Side-chain swaps in a nanobody against a transposase

The nanobody covered a mostly helical surface of its target, a transposase, where a short strand and a helix near the start of the sequence lay alongside a helix near its end.

Target sequence: MLVIDEVYHHTALQISSSELLYLIQQLKVKKENEIETLKHKIEQFKQKKRAEEVAYQSLSTVRKWFAGRPASHHQAVEYMVQVKERFRKMEQIRRRIRELDRIAERIKHLDSIERDEIELTPETIREIRQLGETEDV

Starting nanobody: EVQLVESGGGVVQPGGSLRLSCVASRISIENKIMAWYRQTPGNQRDWLATIISPDNIGYADSVKGRFTVSRDNAKNTVYLQMNSLRPEDTALYYCRDILDEYWGQGTLVTVSS

The predicted pose of the binder on its target:
């Protein structure tokens, strides 16, 4: 199966449909793991905020004044960054997973009608090429 | 120029085993998605296995459980361990980097009944 770049119209990969399906499935697994990481970071933030509240409430009234607790505006900004932006990113990733599912169905269909070309976006081609790269040290 | 050189092919009886090697030069195979294919006369090249990482390896159903892929980054080499060989496994065996369109000459495996 020839993978054609949808934007630049050149052959990006020559690959069996079975191998391409396997790679698309591995992209999806990677995206699902990214969602789980974001969920974990949100939970860590919530646990941190609960611990800070417990510690603050254990202080005397005078010591609470000296603790310099942030104003409600600062708490709203922190919530926006640590929670809302991560949820937005998770929804973005979920949309991408649905696109990958549609690509997998296209590959199966084209294979069933013995078509040997598929057009993929440059983003999808780049993600395939990057599957072998390690995420950390 | 980039080279992938397959070796380890030969003649073996049904039920036998062989280990194929694919040595890369002028590229590092670390962080590369490497695959094994085979070809019989008059047919297209068939996908056998792909290694993304040591913990992420895919196999075609026809070879799952009999063939094992591994990678040795220090030797810049990909291996294909073939067990329980059958006459139907007689083919020319190729390795590839999925980003490269380069195919070597392959290594011939003959399973003679």
């Amino acid at each position: 199966m020839l993978v054609i770049d949808e934007v630049y119209h050149h052959t990006a990969l020559q690959i069996s449909s079975s191998e391409l399906l396997y790679l698309i499935q591995q992209l999806k697994v990677k995206k699902e793991n990214e969602i789980e990481t974001l969920k974990h970071k949100i939970e860590q933030f919530k646990q941190k905020k609960r611990a800070e509240e417990v510690a603050y409430q254990s202080l005397s009234t005078v010591r609470k004044w000296f603790a310099g607790r942030p104003a409600s505006h600062h708490q709203a900004v922190e919530y926006m960054v640590q929670v809302k932006e991560r949820f937005r990113k998770m929804e973005q990733i979920r949309r991408r997973i649905r696109e990958l599912d549609r690509i997998a169905e296209r590959i199966k269909h084209l294979d069933s009608i013995e078509r040997d070309e598929i057009e993929l976006t440059p983003e999808t081609i780049r993600e395939i090429r990057q599957l072998g790269e390690t995420e950390d040290v | 120029e980039v080279q992938l050189v397959e070796s380890g092919g030969g003649v073996v009886q049904p039920g036998g085993s062989l280990r194929l090697s694919c040595v890369a030069s002028r590229i590092s195979i670390e962080n590369k998605i490497m695959a094994w294919y085979r070809q019989t006369p008059g047919n297209q090249r068939d996908w056998l296995a792909t290694i993304i990482s040591p913990d992420n390896i895919g196999y075609a159903d026809s070879v799952k459980g009999r063939f094992t892929v591994s990678r040795d980054n220090a030797k810049n080499t990909v291996y294909l361990q073939m067990n329980s060989l059958r006459p139907e496994d007689t083919a020319l065996y190729y390795c590839r980097d999925i980003l490269d369109e380069y195919w070597g000459q392959g290594t011939l495996v003959t399973v003679s009944s």

Residues are numbered sequentially along each chain, not by an antibody scheme, and every swap was in the binder. All structures and binding outcomes were computed predictions, not measurements. The starting nanobody served as the first running best.

1. The first variant combined I33F, I52K and L99I. Binder I33 had rested on target L131, I52 on target Y22, L23, Q26 and L131, and L99 on target R129. Together the swaps severely impaired predicted binding and were dropped. No reliable complex emerged, perhaps because lysine brought a charge into a largely nonpolar patch.

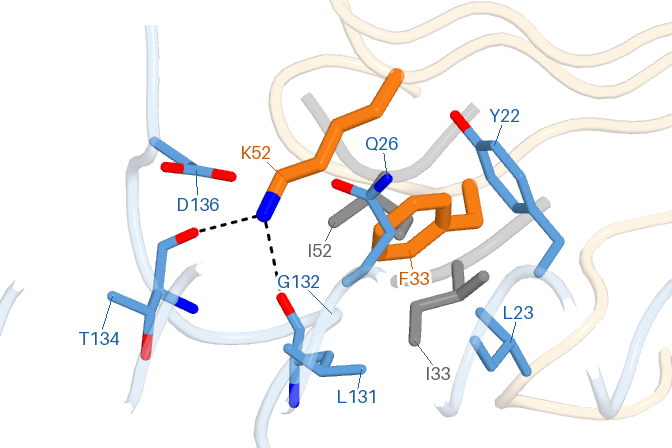
I52K and I33F, old side chains gray and new ones orange, with target residues including Y22, L23, Q26 and L131 in blue. The close-ups each come from a single predicted structure, whose polar contacts are dashed; the text counts only contacts that most of the models share.

2. Next came N31S, I57F and E101H. N31 had grazed target G132 to T134, I57 had brushed target Y22, and E101 had lacked a steady partner. Modelled affinity seemed intact, and the running best stood. H101 met target L13, but binder N56 lost its hydrogen bond to target Q26, possibly an even trade.

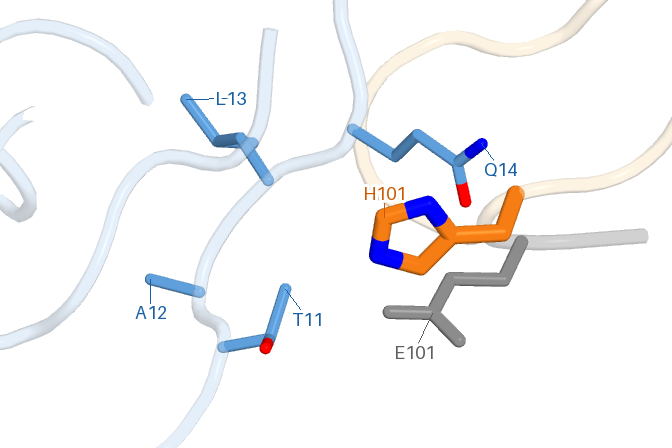
E101H beside target T11, A12, L13 and Q14.

3. A35R, I57Y and G58Y enlarged three side chains. A35 had skimmed target E19, while I57 had grazed target Y22 and the G58 backbone had hydrogen-bonded to it. This was a large predicted downgrade and was discarded. The binder could not be placed with confidence, suggesting too little room for the added bulk.

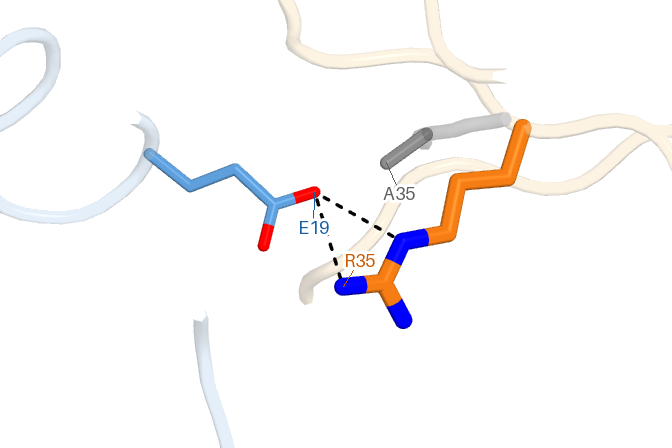
A35R beside target E19.

4. N31G and L99F replaced a light contact with target G132 to T134 and a leucine lying against target R129. Predicted binding rose, and both swaps entered the running best. F99 reached target L13 and I128 as well as R129, and binder I98 gained target L13. Wider nonpolar packing may have outweighed contacts lost by binder Y37 and W47, though glycine could also have contributed.

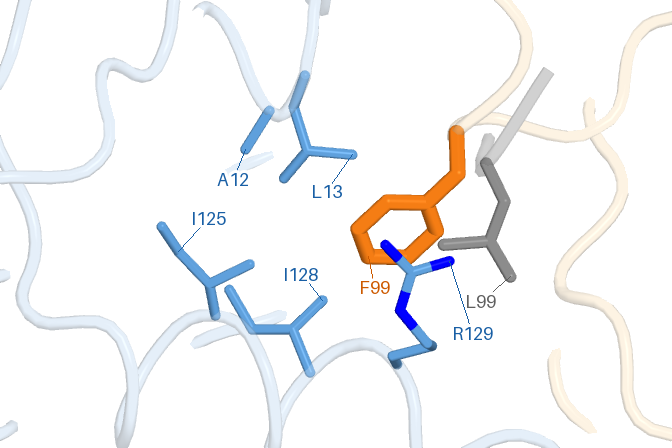
L99F among target L13, I125, I128 and R129.

5. I57F changed a residue whose backbone bonded to target Y22, and F99A removed the ring from target L13, I128 and R129. The binder was predicted to bind about as well as before, so neither was kept. A99 made only glancing contact, but binder Y37 regained its bond to target S16 and W47 its packing on target Y22, perhaps compensating.

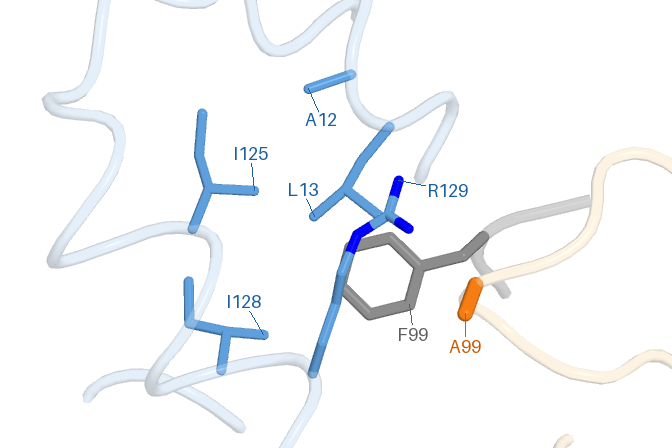
F99A with target L13, I128 and R129.

6. G31R, I52G and N56D came together. G31 had skimmed target R129, G132 and E133, I52 had filled the patch around target Y22 and L131, and N56 had hydrogen-bonded to target Y22 and Q26. The swaps greatly impaired computed binding and were rejected. No dependable arrangement remained; removing the isoleucine's packing was one plausible cause.

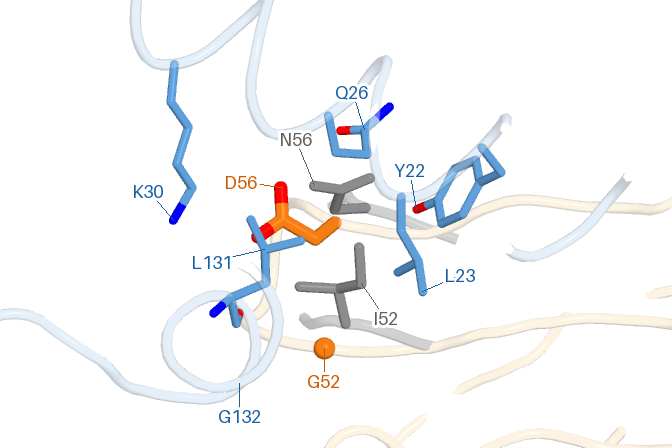
N56D and I52G near target Y22, L23, Q26 and L131.

7. A35K and F99E introduced charges where alanine had brushed target E19 and phenylalanine had covered target L13, I128 and R129. Modelled affinity seemed diminished, and the running best stayed. K35 formed a salt bridge with target E19, but E99 held only target R129, and binder R96 lost its bond to target Q14. The ion pair apparently could not repay those losses.

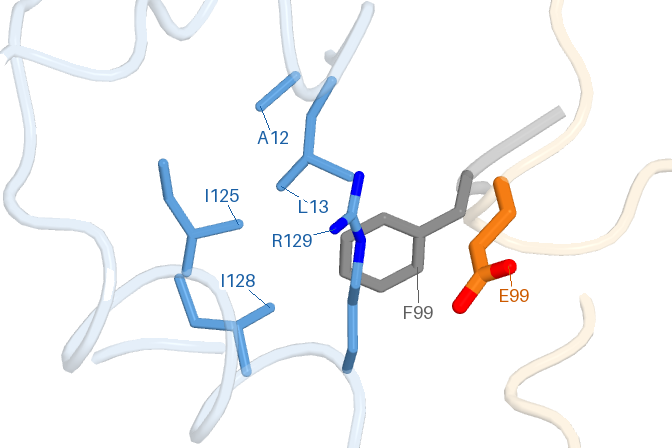
F99E beside target L13, I128 and R129.

8. G31A and I33L altered a glycine lightly touching target R129, G132 and E133 and an isoleucine then resting on target L23. The pair was neutral for predicted binding and was not retained. A31 stayed peripheral, while L33 leaned on target I128 and L131, seemingly exchanging one nonpolar surface for another.

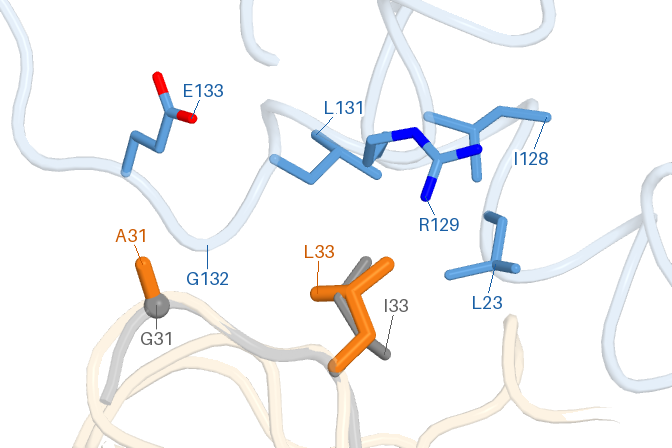
I33L and G31A with target L23, I128, L131, G132 and E133.

9. E30K reversed a charge with no steady target partner, and I98T replaced a side chain packed against target L13 and L23. Binding rose, per the model, and both were carried forward. T98 packed on and hydrogen-bonded to target E19, and binder Y37, W47 and T50 gained packing along the same stretch. Better seating there may have helped; K30 made no steady contact, though a longer-range charge effect remained possible.

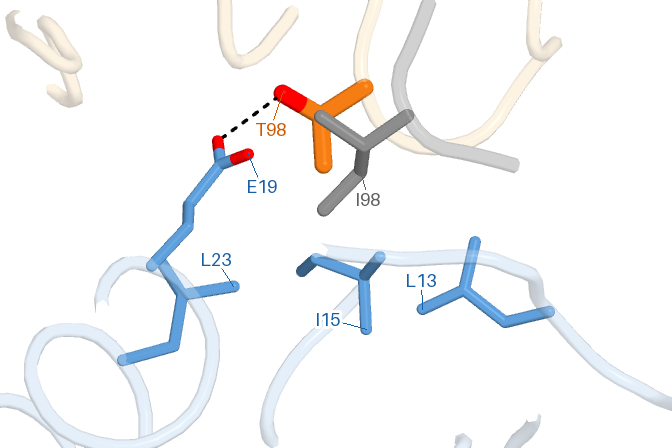
I98T among target L13, I15, E19 and L23.

10. In G31I and I57L, the old glycine had grazed target G132 and E133, and the old isoleucine's backbone had bonded to target Y22. Expected binding ended up much as before, leaving the running best unchanged. Both contacts persisted, probably because neither depended much on the side chain.

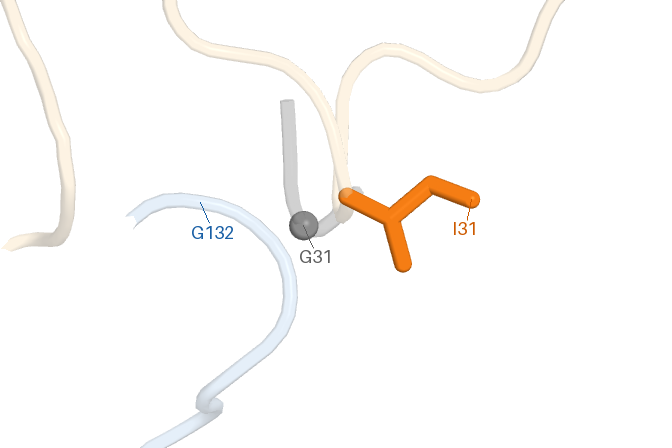
G31I next to target G132.

11. G31S changed the same glycine, while T50P replaced a threonine that had hydrogen-bonded to target E19 and packed on E19 and Y22. The pair sharply impaired predicted binding and was dropped, with no credible complex to inspect. Proline was the likelier culprit, since it lacks the hydroxyl and can disrupt a strand's backbone hydrogen bonding.

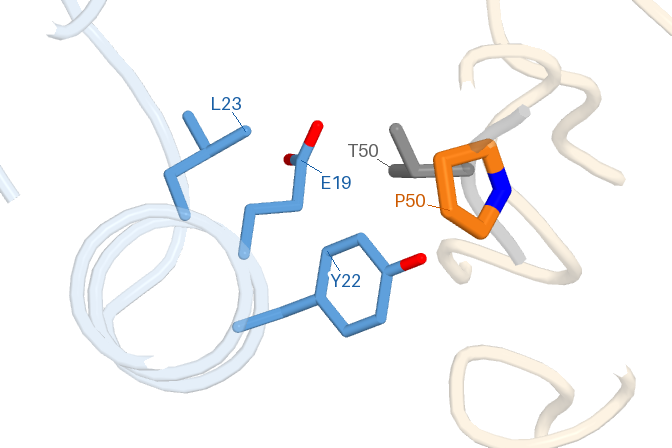
T50P beside target E19, Y22 and L23.

12. I52W, I57V and F99Q followed. I52 had contacted target Y22, L23, Q26 and L131, the I57 backbone target Y22, and F99 target L13, L23, I128 and R129. Computed affinity seemed reduced, and none was kept. V57 preserved the backbone bond, but W52 lost target L23, Q99 engaged only target R129, and binder N56 lost its hydrogen bonds. The bulky tryptophan may have displaced that neighbor.

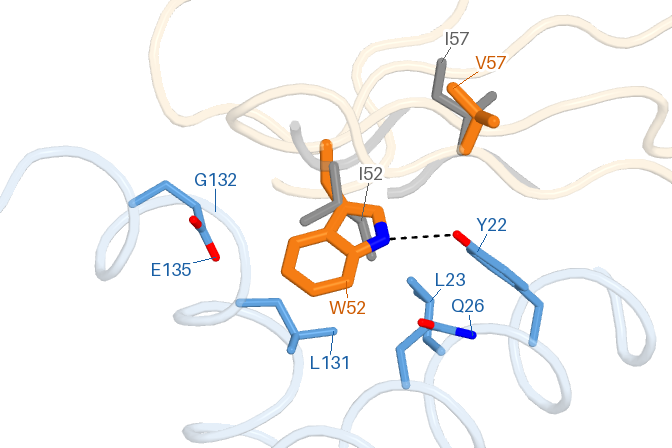
I52W and I57V with target Y22, L23, Q26 and L131.

13. T50R and T98Y replaced both threonines bonded to target E19, and F99Y added a hydroxyl to the ring lying on target L13, L23, I128 and R129. The variant was a steep predicted downgrade and was set aside. Its placement was too uncertain to read contacts, but crowding around target E19 was a reasonable suspicion.

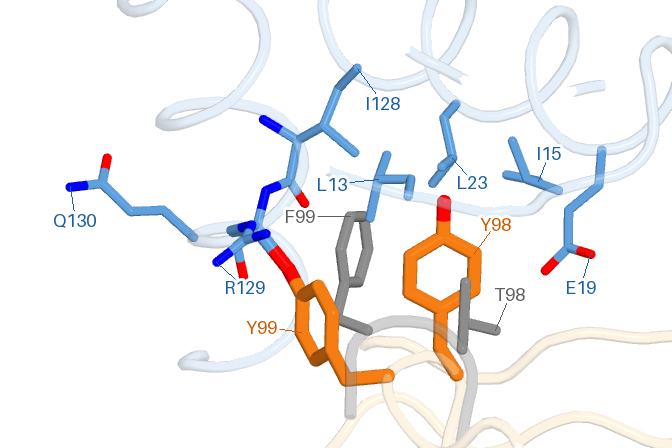
F99Y and T98Y among target L13, E19, L23, I128 and R129.

14. I52L, S53A and G58A all lay in CDR2. I52 had occupied the patch around target Y22, S53 had lacked a stable contact, and the G58 backbone had bonded to target Y22. Modelled binding held steady, as did the running best. L52 kept most of the packing, A53 met target E135 and A58 rested on target Y22, perhaps offsetting the lost backbone bond and reduced packing elsewhere.

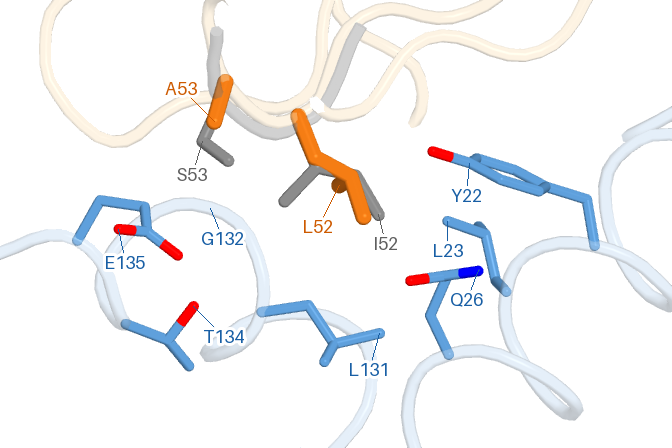
I52L and S53A near target Y22, Q26, L131 and E135.

15. K32E changed a residue with no lasting target contact, and E101D shortened one that by then touched target L13 and bonded to the target Q14 backbone. The binder ended up with similar predicted binding, and neither swap was adopted. Neither new residue had a steady partner; the contacts did not explain why that loss was tolerated.

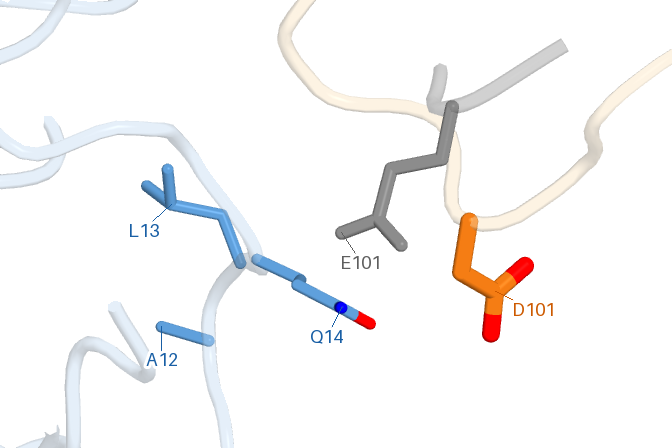
E101D beside target A12, L13 and Q14.

16. I33R and T50N replaced an isoleucine on target L23 and a threonine on target E19 and Y22. Swapped in, they impaired predicted binding and were rejected. R33 bonded to the target backbone and formed a salt bridge with target E133, while N50 kept the hydrogen bond to target E19. However, binder I52 came off target Y22 and Q26, suggesting that new polar contacts could not replace snug packing.

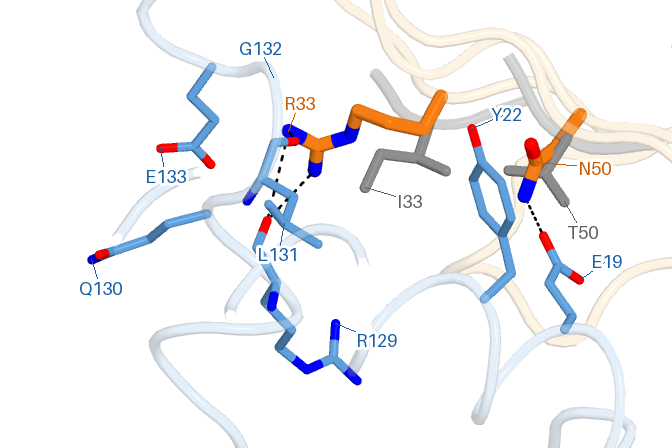
I33R and T50N with target E19, Y22, R129, L131 and E133.

17. I33T and F99I shrank two side chains touching target L23, with F99 also covering target L13, I128 and R129. Predicted affinity seemed intact, and the running best remained. T33 made only faint contacts, but I99 held target I128 and R129 and binder E101 gained packing on target Q14, which apparently sufficed.

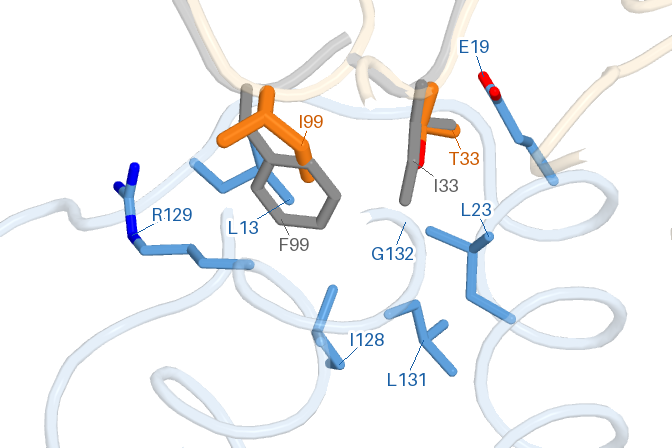
F99I and I33T among target L13, L23, I128 and R129.

18. I57M, T98V and E101Q altered residues that had hydrogen-bonded to target Y22, E19 and Q14, respectively. The variant was a predicted upgrade and became the running best. M57 only grazed target Y22, V98 still packed on target E19, and Q101 bonded to the target backbone at both A12 and Q14. Binder K30 also reached target V137, and G31 bonded to target E133 and D136. An amide can both donate and accept hydrogen bonds, which may have suited the strand, but no swap was tested alone.

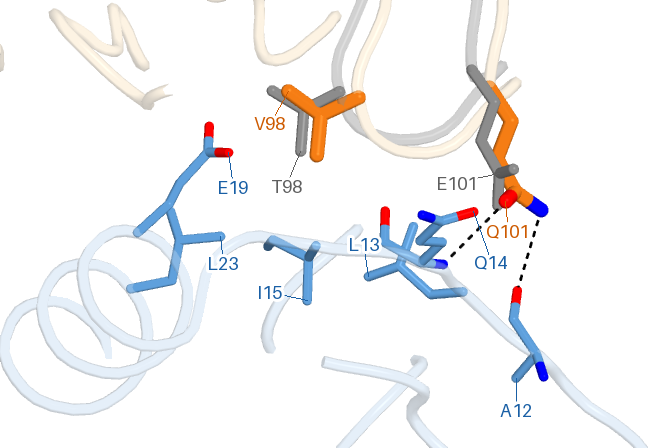
T98V and E101Q with target A12, L13, Q14 and E19.

The best design carried E30K, N31G, I57M, I98V, L99F and E101Q. It was predicted to bind far better than the start, with a confidently modelled interface.

Final nanobody: EVQLVESGGGVVQPGGSLRLSCVASRISIKGKIMAWYRQTPGNQRDWLATIISPDNMGYADSVKGRFTVSRDNAKNTVYLQMNSLRPEDTALYYCRDVFDQYWGQGTLVTVSS

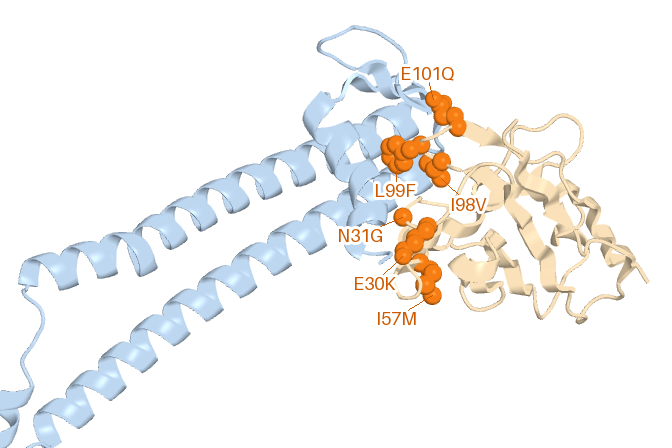
The final complex, target pale blue and binder pale orange, with side chains that differ from the start as orange spheres.

Overall, the predictions favored a binder that surrounded target E19 with uncharged partners: hydrogen bonds from Y37 and T50, packing from W47, and a compact valine or threonine at 98. On the patch around target Y22, they favored isoleucine or leucine at binder position 52, with N56 supplying hydrogen bonds. The best design also placed glutamine 101 and R96 along the target strand, and K30, G31, R71 and N73 against the target's tail. Nonpolar side chains suited binder position 99, although the ring was dispensable in some combinations, while positions 31 and 57 accepted varied residues.

The predictions disfavored variants with a charge at binder position 33, 35, 52 or 99, glycine or tryptophan at 52, a replacement for T50, or tyrosine at 58 or 98, even when a new salt bridge formed. Because those swaps came in groups, each was a suspect rather than a proven cause.